Mutations in a nanobody against a carboxymuconolactone decarboxylase family protein

The target was a carboxymuconolactone decarboxylase family protein from Hyphomicrobiales: MAIDLDRIPSTYLQDYHPEVGDSFKAMRQAIATGPLDYETCEYIVIASFAQAGFEEPLKIHVTRMLNRGTPIANVKHAVEVTLGATTPLFAVVRALRWIDEAVAENAKA

The starting nanobody, numbered sequentially along its chain, was: QVQLQESGGGLVQPGGSLRLSCAASGSTSDIYMMGWYRQAPGKQRELVAAITDGRQALYADSVKGRFTISRDNAKNTVYLQMNSLKPEDTAVYYCTAVLQNRLHLYWGQGTQVTVSS

Structure prediction before any mutation:
Amino acid sequence: MAIDLDRIPSTYLQDYHPEVGDSFKAMRQAIATGPLDYETCEYIVIASFAQAGFEEPLKIHVTRMLNRGTPIANVKHAVEVTLGATTPLFAVVRALRWIDEAVAENAKA
Amino acid sequence: QVQLQESGGGLVQPGGSLRLSCAASGSTSDIYMMGWYRQAPGKQRELVAAITDGRQALYADSVKGRFTISRDNAKNTVYLQMNSLKPEDTAVYYCTAVLQNRLHLYWGQGTQVTVSS
């Protein structure tokens, strides 16, 4: 099952309530202007989704990173880094499996 | 570049077994995931099974418990053991590979599996 980027929550919100959805997108864009590069910010976000157990947003962000050429090993390592800090072993392994699922579901010819 | 060559397809009766093989050549150190897709007549290609370089396996629901994917890293070869075959498994089976650095599928040329009396 491939991720449909037109059906992600932020796009739904932009269609349903544009002022709120556009403001959310603008806020995310403003956060991206800080000193950390894109991949560093996304590693932090993915690790947070892994801890929270948020499968769908984790797969969406992972797929975007991989499509931009981020190595799969880097994405998986970002999740592993939190083991022993805030993310328990089960949640790390669960997220690593979700990353493999995203690779299998979204690889294109 | 990665080249993929399938073998092991054929005709088998319902309930029978087949083992597919796929050998990778070329830039094989960059391969993260190898797997199998299939395409039945008149249908879209679908993922059947995949396995990572760390031997984590994924299966489509329709084949769980009947098919087993495995990988021989020394030979750069992936295998699909297909047991308890059904007529619905009839398809061209394609070997695939995904590299470490992008979501791009390399495809083999396919091997026919026919399950019929």

All structures and binding effects here were predicted by computation, and none was measured.

Round 1 changed the nanobody's glutamine 56 to arginine, leucine 99 to valine, asparagine 101 to aspartate and leucine 105 to aspartate. Predicted affinity fell sharply. No reliable complex emerged to explain why, though a charge may have been unwelcome where Leu105 had rested against target Ala107 and Lys108.

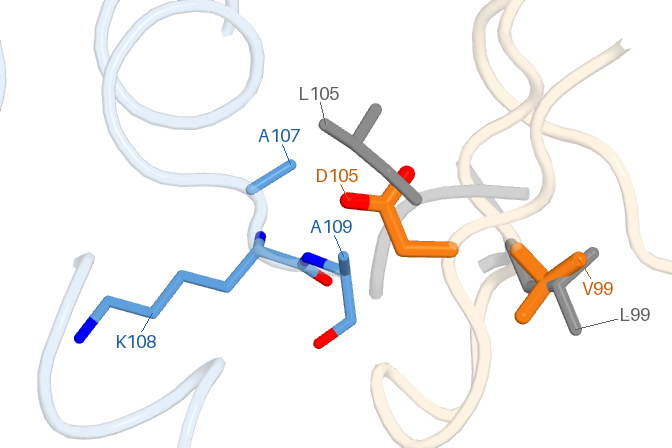
Leucine 105 to aspartate and leucine 99 to valine, overlaid on the earlier pose near target Ala107 and Lys108, with old side chains gray, new ones orange and target residues blue. These views use one predicted model apiece and draw its polar contacts as dashes; some don't hold up in repeat predictions, and the text doesn't count them.

Round 2, again from the starting design, changed arginine 102 to tryptophan and leucine 103 to isoleucine, and ranked far worse. Leu103 had contacted a patch including target Leu66, Val103 and Ala107, but the variant could not be placed with confidence, leaving the cause open.

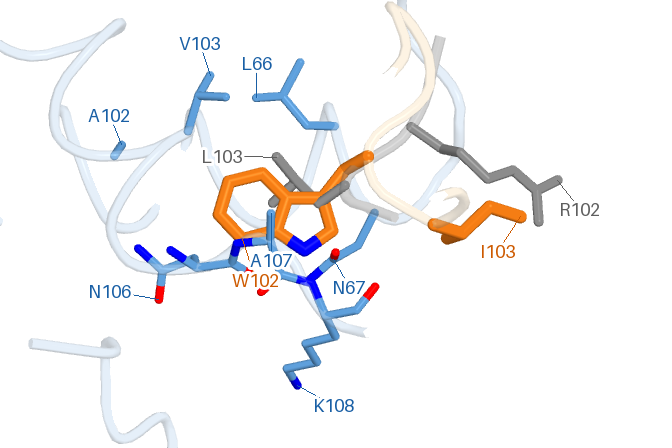
Leucine 103 to isoleucine and arginine 102 to tryptophan, overlaid near target Leu66, Val103 and Ala107.

Round 3 combined tyrosine 32 to arginine, leucine 99 to proline, histidine 104 to lysine and leucine 105 to phenylalanine. The set was expected to reduce affinity greatly. Its binding geometry was uncertain, but losing Tyr32's hydrogen bonds to target Lys76 and Asp100 may have contributed.

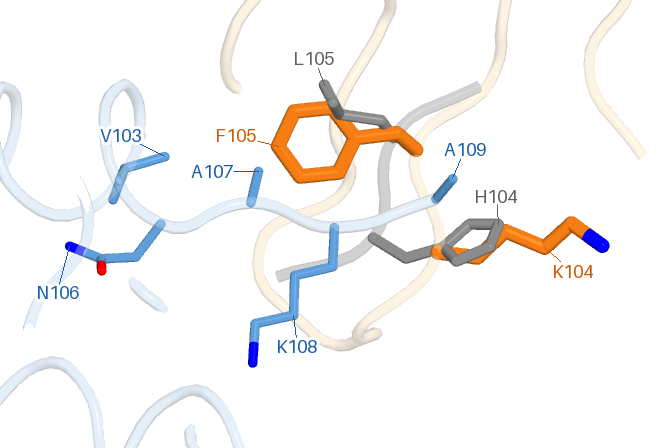
Leucine 105 to phenylalanine and histidine 104 to lysine, overlaid near target Ala107, Lys108 and Ala109.

Round 4 changed threonine 28 to valine, glycine 54 to aspartate, glutamine 56 to tryptophan and leucine 103 to serine. Predicted affinity rose sharply, and this variant became the parent for further mutations. In CDR2, Asp54 formed a salt bridge with target Arg97, where glycine had made no lasting contact. Gln56 had only grazed target Asp100, whereas the broad tryptophan ring lay across Arg97, Asp100 and Glu101 on that helix.

The pose also shifted. In CDR3, Ser103 gave up most of leucine's contacts, sat against target Leu66 and Gly69, and hydrogen-bonded to the Leu66 backbone. Binder position 28 stayed out of the interface, so the gain probably came from among the other mutations.

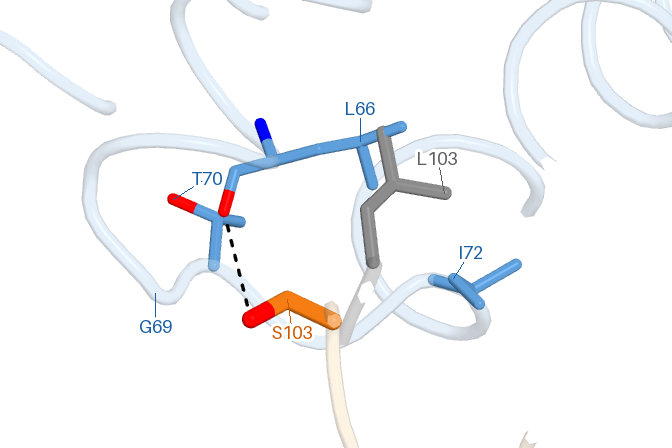
Leucine 103 to serine near target Leu66 and Gly69, with the old binder overlaid on the new pose.

Round 5 tried tyrosine 32 to leucine, threonine 52 to glycine, arginine 102 to glycine and leucine 105 to phenylalanine, and ranked worse than the new parent. Tyr32 had touched target Ile72, Lys76 and Val103 and hydrogen-bonded to Asp100; leucine reached only Ile72. Gly52 also lost contact with target Asp100. Closer packing by Phe105 apparently could not compensate.

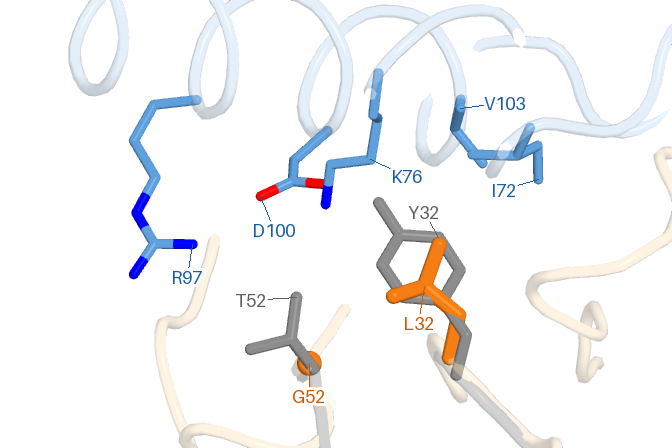
Tyrosine 32 to leucine and threonine 52 to glycine, with target Ile72, Lys76 and Asp100.

With aspartate 54 to glutamate, valine 98 to phenylalanine, glutamine 100 to valine and asparagine 101 to tyrosine in round 6, predicted affinity fell steeply. Glu54 kept the charge but lost the bridge to target Arg97, suggesting that side-chain length mattered, and Trp56 left target Asp100 and Glu101. These losses seemed to outweigh new packing against target Ala73.

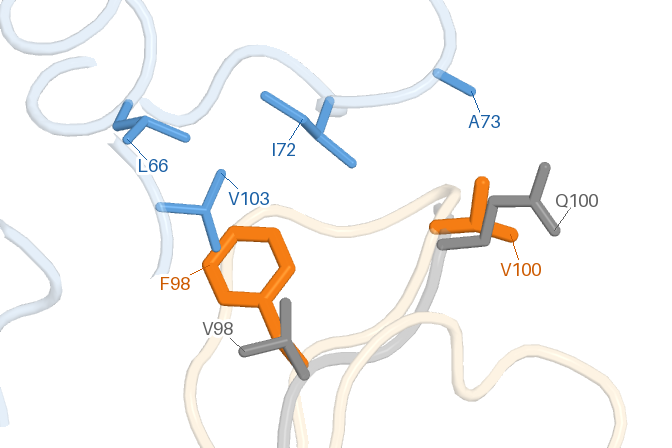
Glutamine 100 to valine and valine 98 to phenylalanine, with target Ile72, Ala73 and Val103.

Round 7, tryptophan 56 to arginine with arginine 102 to lysine, ranked worse. Arg56 gained salt bridges to target Asp100 and Glu101 but brought its positive charge close to target Arg97, whose bridge to the binder's Asp54 disappeared. Lys102 preserved a backbone hydrogen bond to target Ile72, so position 56 was the likelier cause.

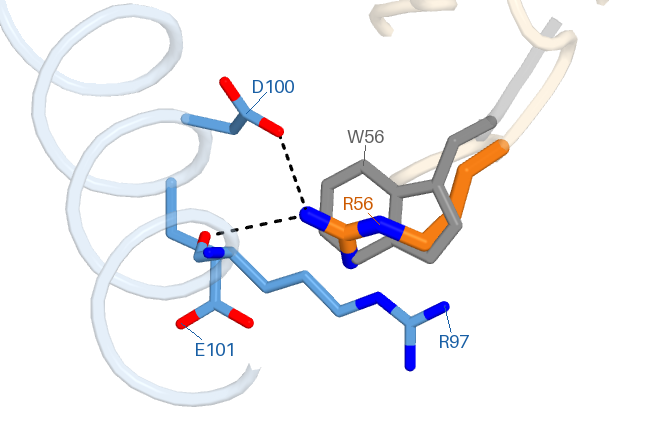
Tryptophan 56 to arginine, with target Arg97, Asp100 and Glu101.

Round 8 paired tyrosine 32 to phenylalanine with histidine 104 to glutamine, and was expected to reduce affinity. Lacking the hydroxyl, Phe32 lost the hydrogen bond to target Asp100 and touched only Ile72, as though that bond had held the ring in place. Gln104's lost contact with target Ala109 may also have counted.

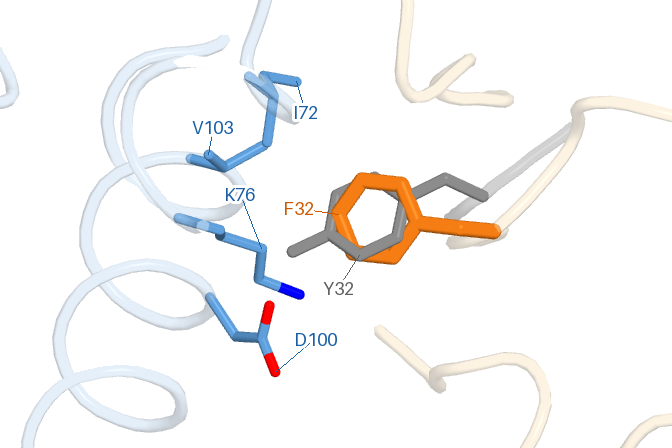
Tyrosine 32 to phenylalanine, with target Ile72, Lys76, Asp100 and Val103.

Tyrosine 32 to aspartate and valine 98 to tryptophan, in round 9, ranked far worse. Asp32 paired with target Lys76 but sat near the negative Asp100. Repulsion and the missing ring probably cost more than Trp98 gained by reaching target Ala104 and the Val103 backbone.

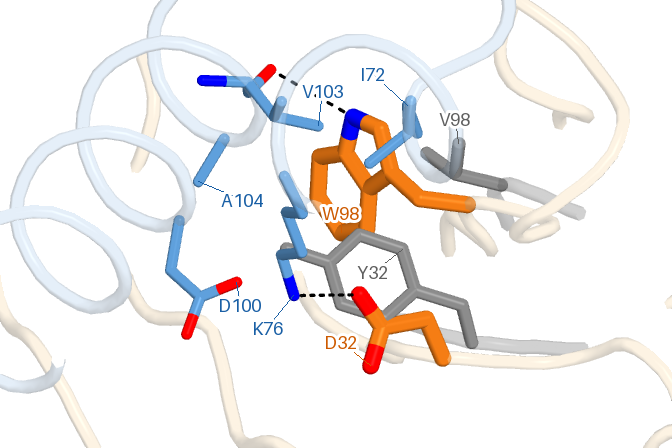
Tyrosine 32 to aspartate and valine 98 to tryptophan, with target Lys76, Asp100 and Val103.

Round 10 changed arginine 102 to histidine and histidine 104 to phenylalanine. Predicted affinity was essentially unchanged, and the parent was kept. His102 retained the backbone bond to target Ile72, which needs no particular side chain, and Phe104 met target Ala109 as histidine had.

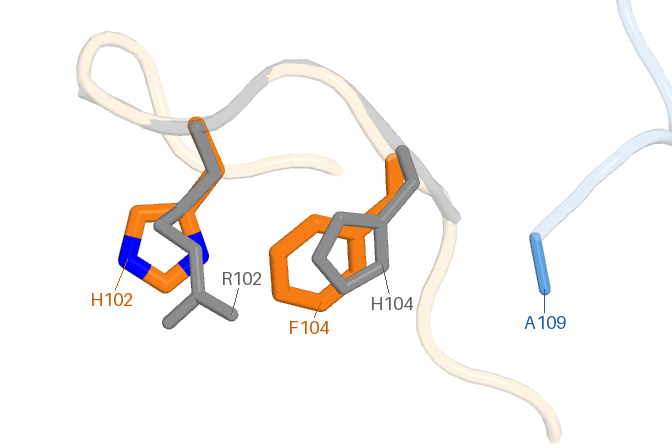
Arginine 102 to histidine and histidine 104 to phenylalanine, with target Ala109.

Round 11 introduced aspartate 54 to threonine, leucine 58 to glutamine, valine 98 to arginine and leucine 105 to proline. It ranked far worse and yielded no dependable pose. Possible causes included removing target Arg97's partner and putting a charge against the hydrophobic target residues Ile72 and Val103.

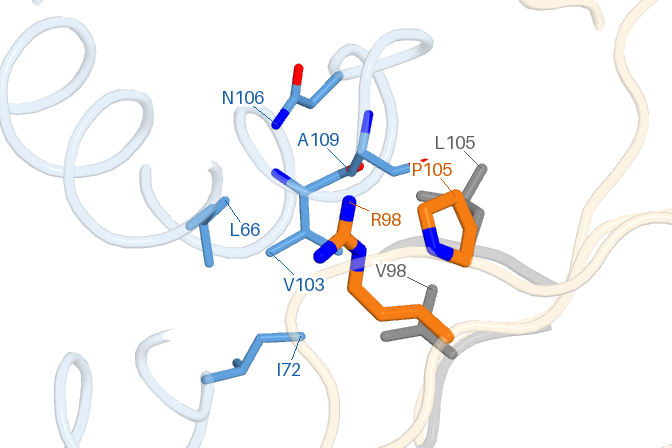
Valine 98 to arginine and leucine 105 to proline, overlaid near target Ile72, Val103 and Asn106.

Round 12 reverted valine 28 to threonine and aspartate 54 to glycine, and predicted affinity fell a long way. The bridge to target Arg97 vanished, and Trp56 again lost target Asp100 and Glu101. Since neither residue at position 28 held a contact, this pointed strongly to Asp54, which may also have steadied the tryptophan.

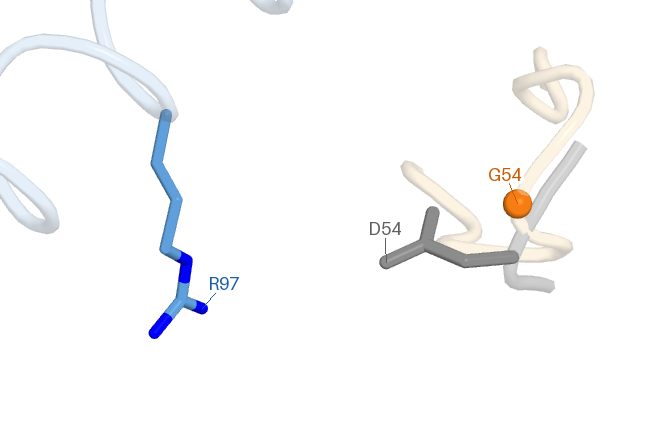
Aspartate 54 to glycine, with target Arg97.

In round 13, aspartate 54 to phenylalanine and leucine 58 to aspartate ranked far worse. The nanobody adopted a different pose, with Phe54 on target Arg28 and Gln29, and Asp58 on target Tyr38 and Arg68. Losing the original salt bridge while putting an acid beside target Glu101 plausibly disfavored the old site.

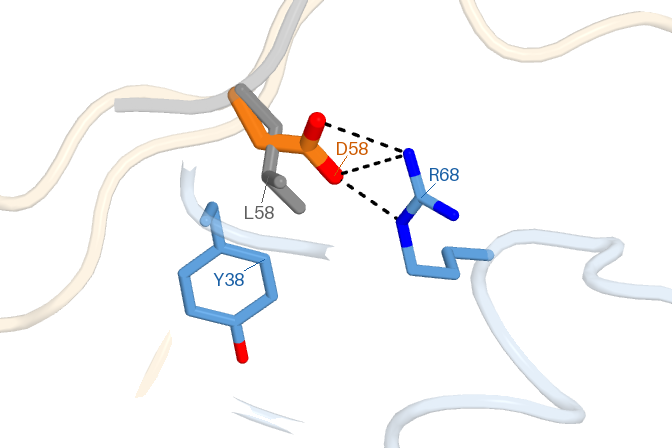
Leucine 58 to aspartate near target Tyr38 and Arg68, with the old binder overlaid on the new pose.

Round 14 changed leucine 58 to isoleucine and glutamine 100 to leucine. The pair was expected to enhance affinity and was carried forward. Leu100 kept glutamine's backbone bond to target Ala73 and added both a backbone bond and hydrophobic packing with Ile72. Ile58 stayed on target Glu101 and traded Ala104 for Asp100. Either mutation could have supplied the gain.

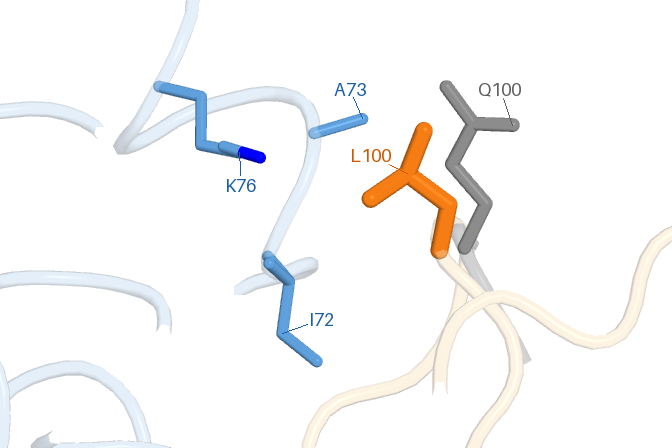
Glutamine 100 to leucine, with target Ile72, Ala73 and Lys76.

Round 15 took tyrosine 32 to serine and leucine 100 to isoleucine, and ranked far below the new parent. Little Ser32 held none of tyrosine's contacts, and Ile100 lost the backbone bond to target Ile72. The pose shifted, and the binder's Thr52 and Ile58 came off target Asp100.

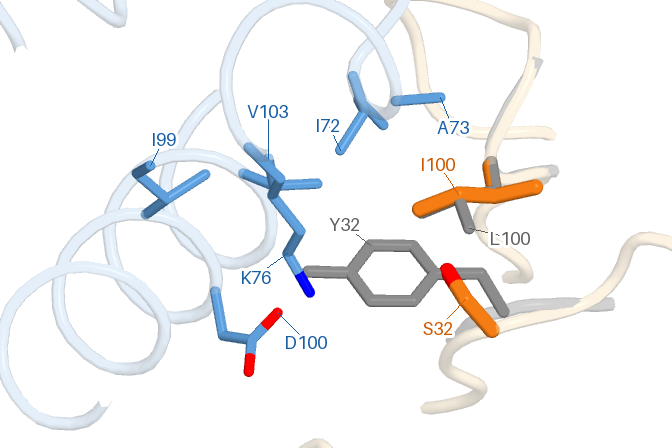
Leucine 100 to isoleucine and tyrosine 32 to serine, with target Ile72, Ala73 and Asp100.

After tyrosine 32 to leucine and histidine 104 to lysine in round 16, predicted affinity dropped sharply. There was no trustworthy structure to interpret, although leucine could not have supplied tyrosine's hydrogen bond to target Asp100.

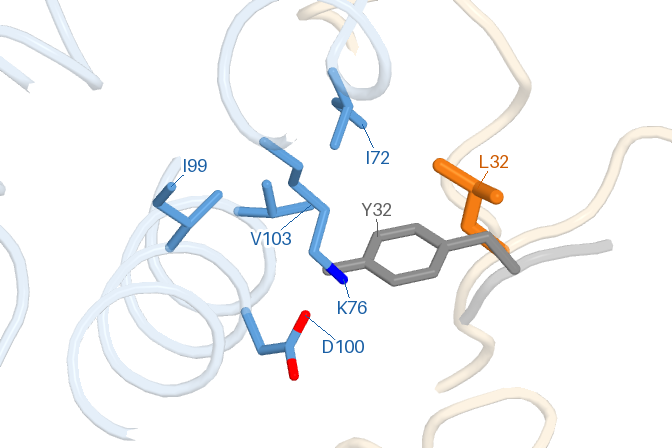
Tyrosine 32 to leucine, overlaid near target Ile72, Lys76 and Asp100.

Round 17 combined aspartate 54 to glutamate, asparagine 101 to tyrosine, arginine 102 to glycine and leucine 105 to glutamine, and ranked worse. Glu54 again missed target Arg97. Gly102 lost the backbone bond to target Ile72, though glycine had kept it in round 5. New contacts from Tyr101 to target Ala73 and Gln105 to the target Lys108 backbone were apparently insufficient.

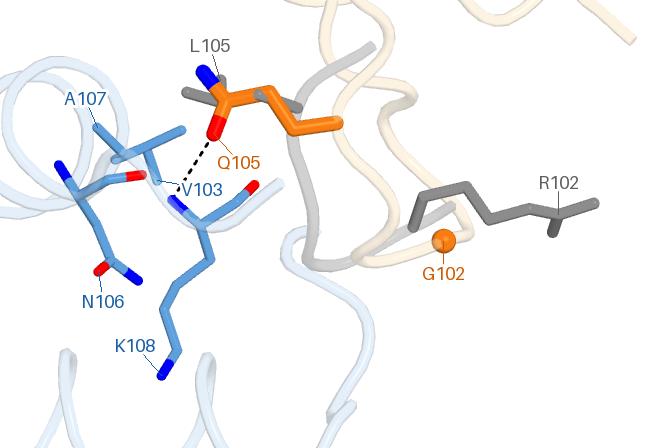
Leucine 105 to glutamine and arginine 102 to glycine, with target Ala107 and Lys108.

Round 18 changed arginine 102 to lysine and histidine 104 to leucine. Predicted affinity rose, and both joined the parent. Lys102 kept the backbone bond to target Ile72, while Leu104 left target Ala109 and only brushed Leu66, Asn67, Asn106 and Lys108. Target Ala107 gained packing from framework Trp107 but lost a hydrogen bond from framework Tyr37. These contacts did not clearly explain the improvement.

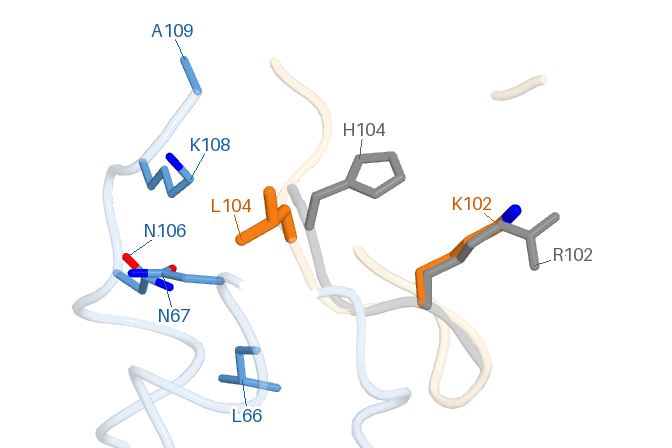
Histidine 104 to leucine and arginine 102 to lysine, with target Leu66, Asn106 and Ala109.

Round 19 tried tyrosine 32 to proline, aspartate 54 to proline, valine 98 to isoleucine and serine 103 to proline. It ranked far worse, with no convincing pose. The prolines removed the polar partners of target Asp100, Arg97 and Leu66, and may also have distorted the loops.

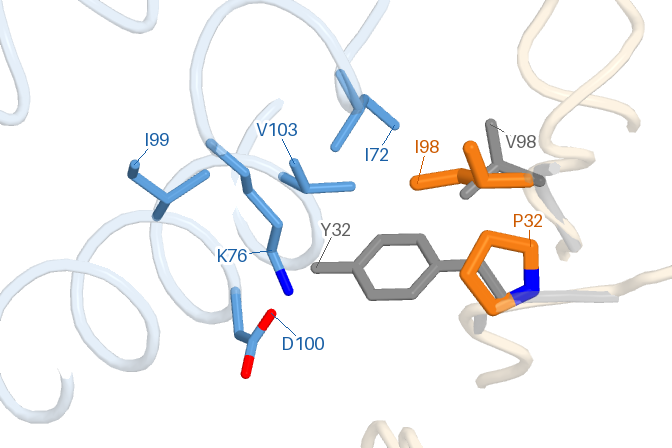
Tyrosine 32 to proline and valine 98 to isoleucine, overlaid near target Ile72, Asp100 and Val103.

The best design carried the mutations of rounds 4, 14 and 18, ranked far better than the start, and had a confidently predicted interface: QVQLQESGGGLVQPGGSLRLSCAASGSVSDIYMMGWYRQAPGKQRELVAAITDDRWAIYADSVKGRFTISRDNAKNTVYLQMNSLKPEDTAVYYCTAVLLNKSLLYWGQGTQVTVSS

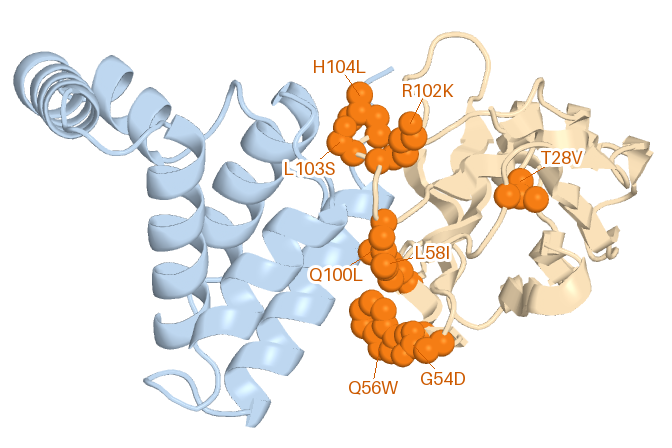
The final complex, with the target pale blue, the binder pale orange and side chains that differ from the start as orange spheres.

The predictions favored a binder that gripped the target helix from Arg97 to Ala104. They called for tyrosine at binder position 32, with its ring on target Ile72 and Val103 and its hydroxyl on Asp100, aspartate at 54 to pair with target Arg97, and tryptophan at 56 to cover the neighboring charged side chains. The binder's Met33, Tyr37, Leu47, Thr52 and an aliphatic residue at 58 completed that face. In CDR3, they favored backbone bonds to target Ile72 and Ala73, leucine at 100, a compact valine at 98 and a small hydrogen-bonding serine at 103, while 102 and 104 were more tolerant. All of these preferences were inferred from mutations made in groups.

The predictions disfavored every variant that replaced Tyr32 or Asp54, even with phenylalanine or glutamate respectively. They also argued against prolines in the binding loops, and against new charges that gained a salt bridge while landing beside a like charge on the target.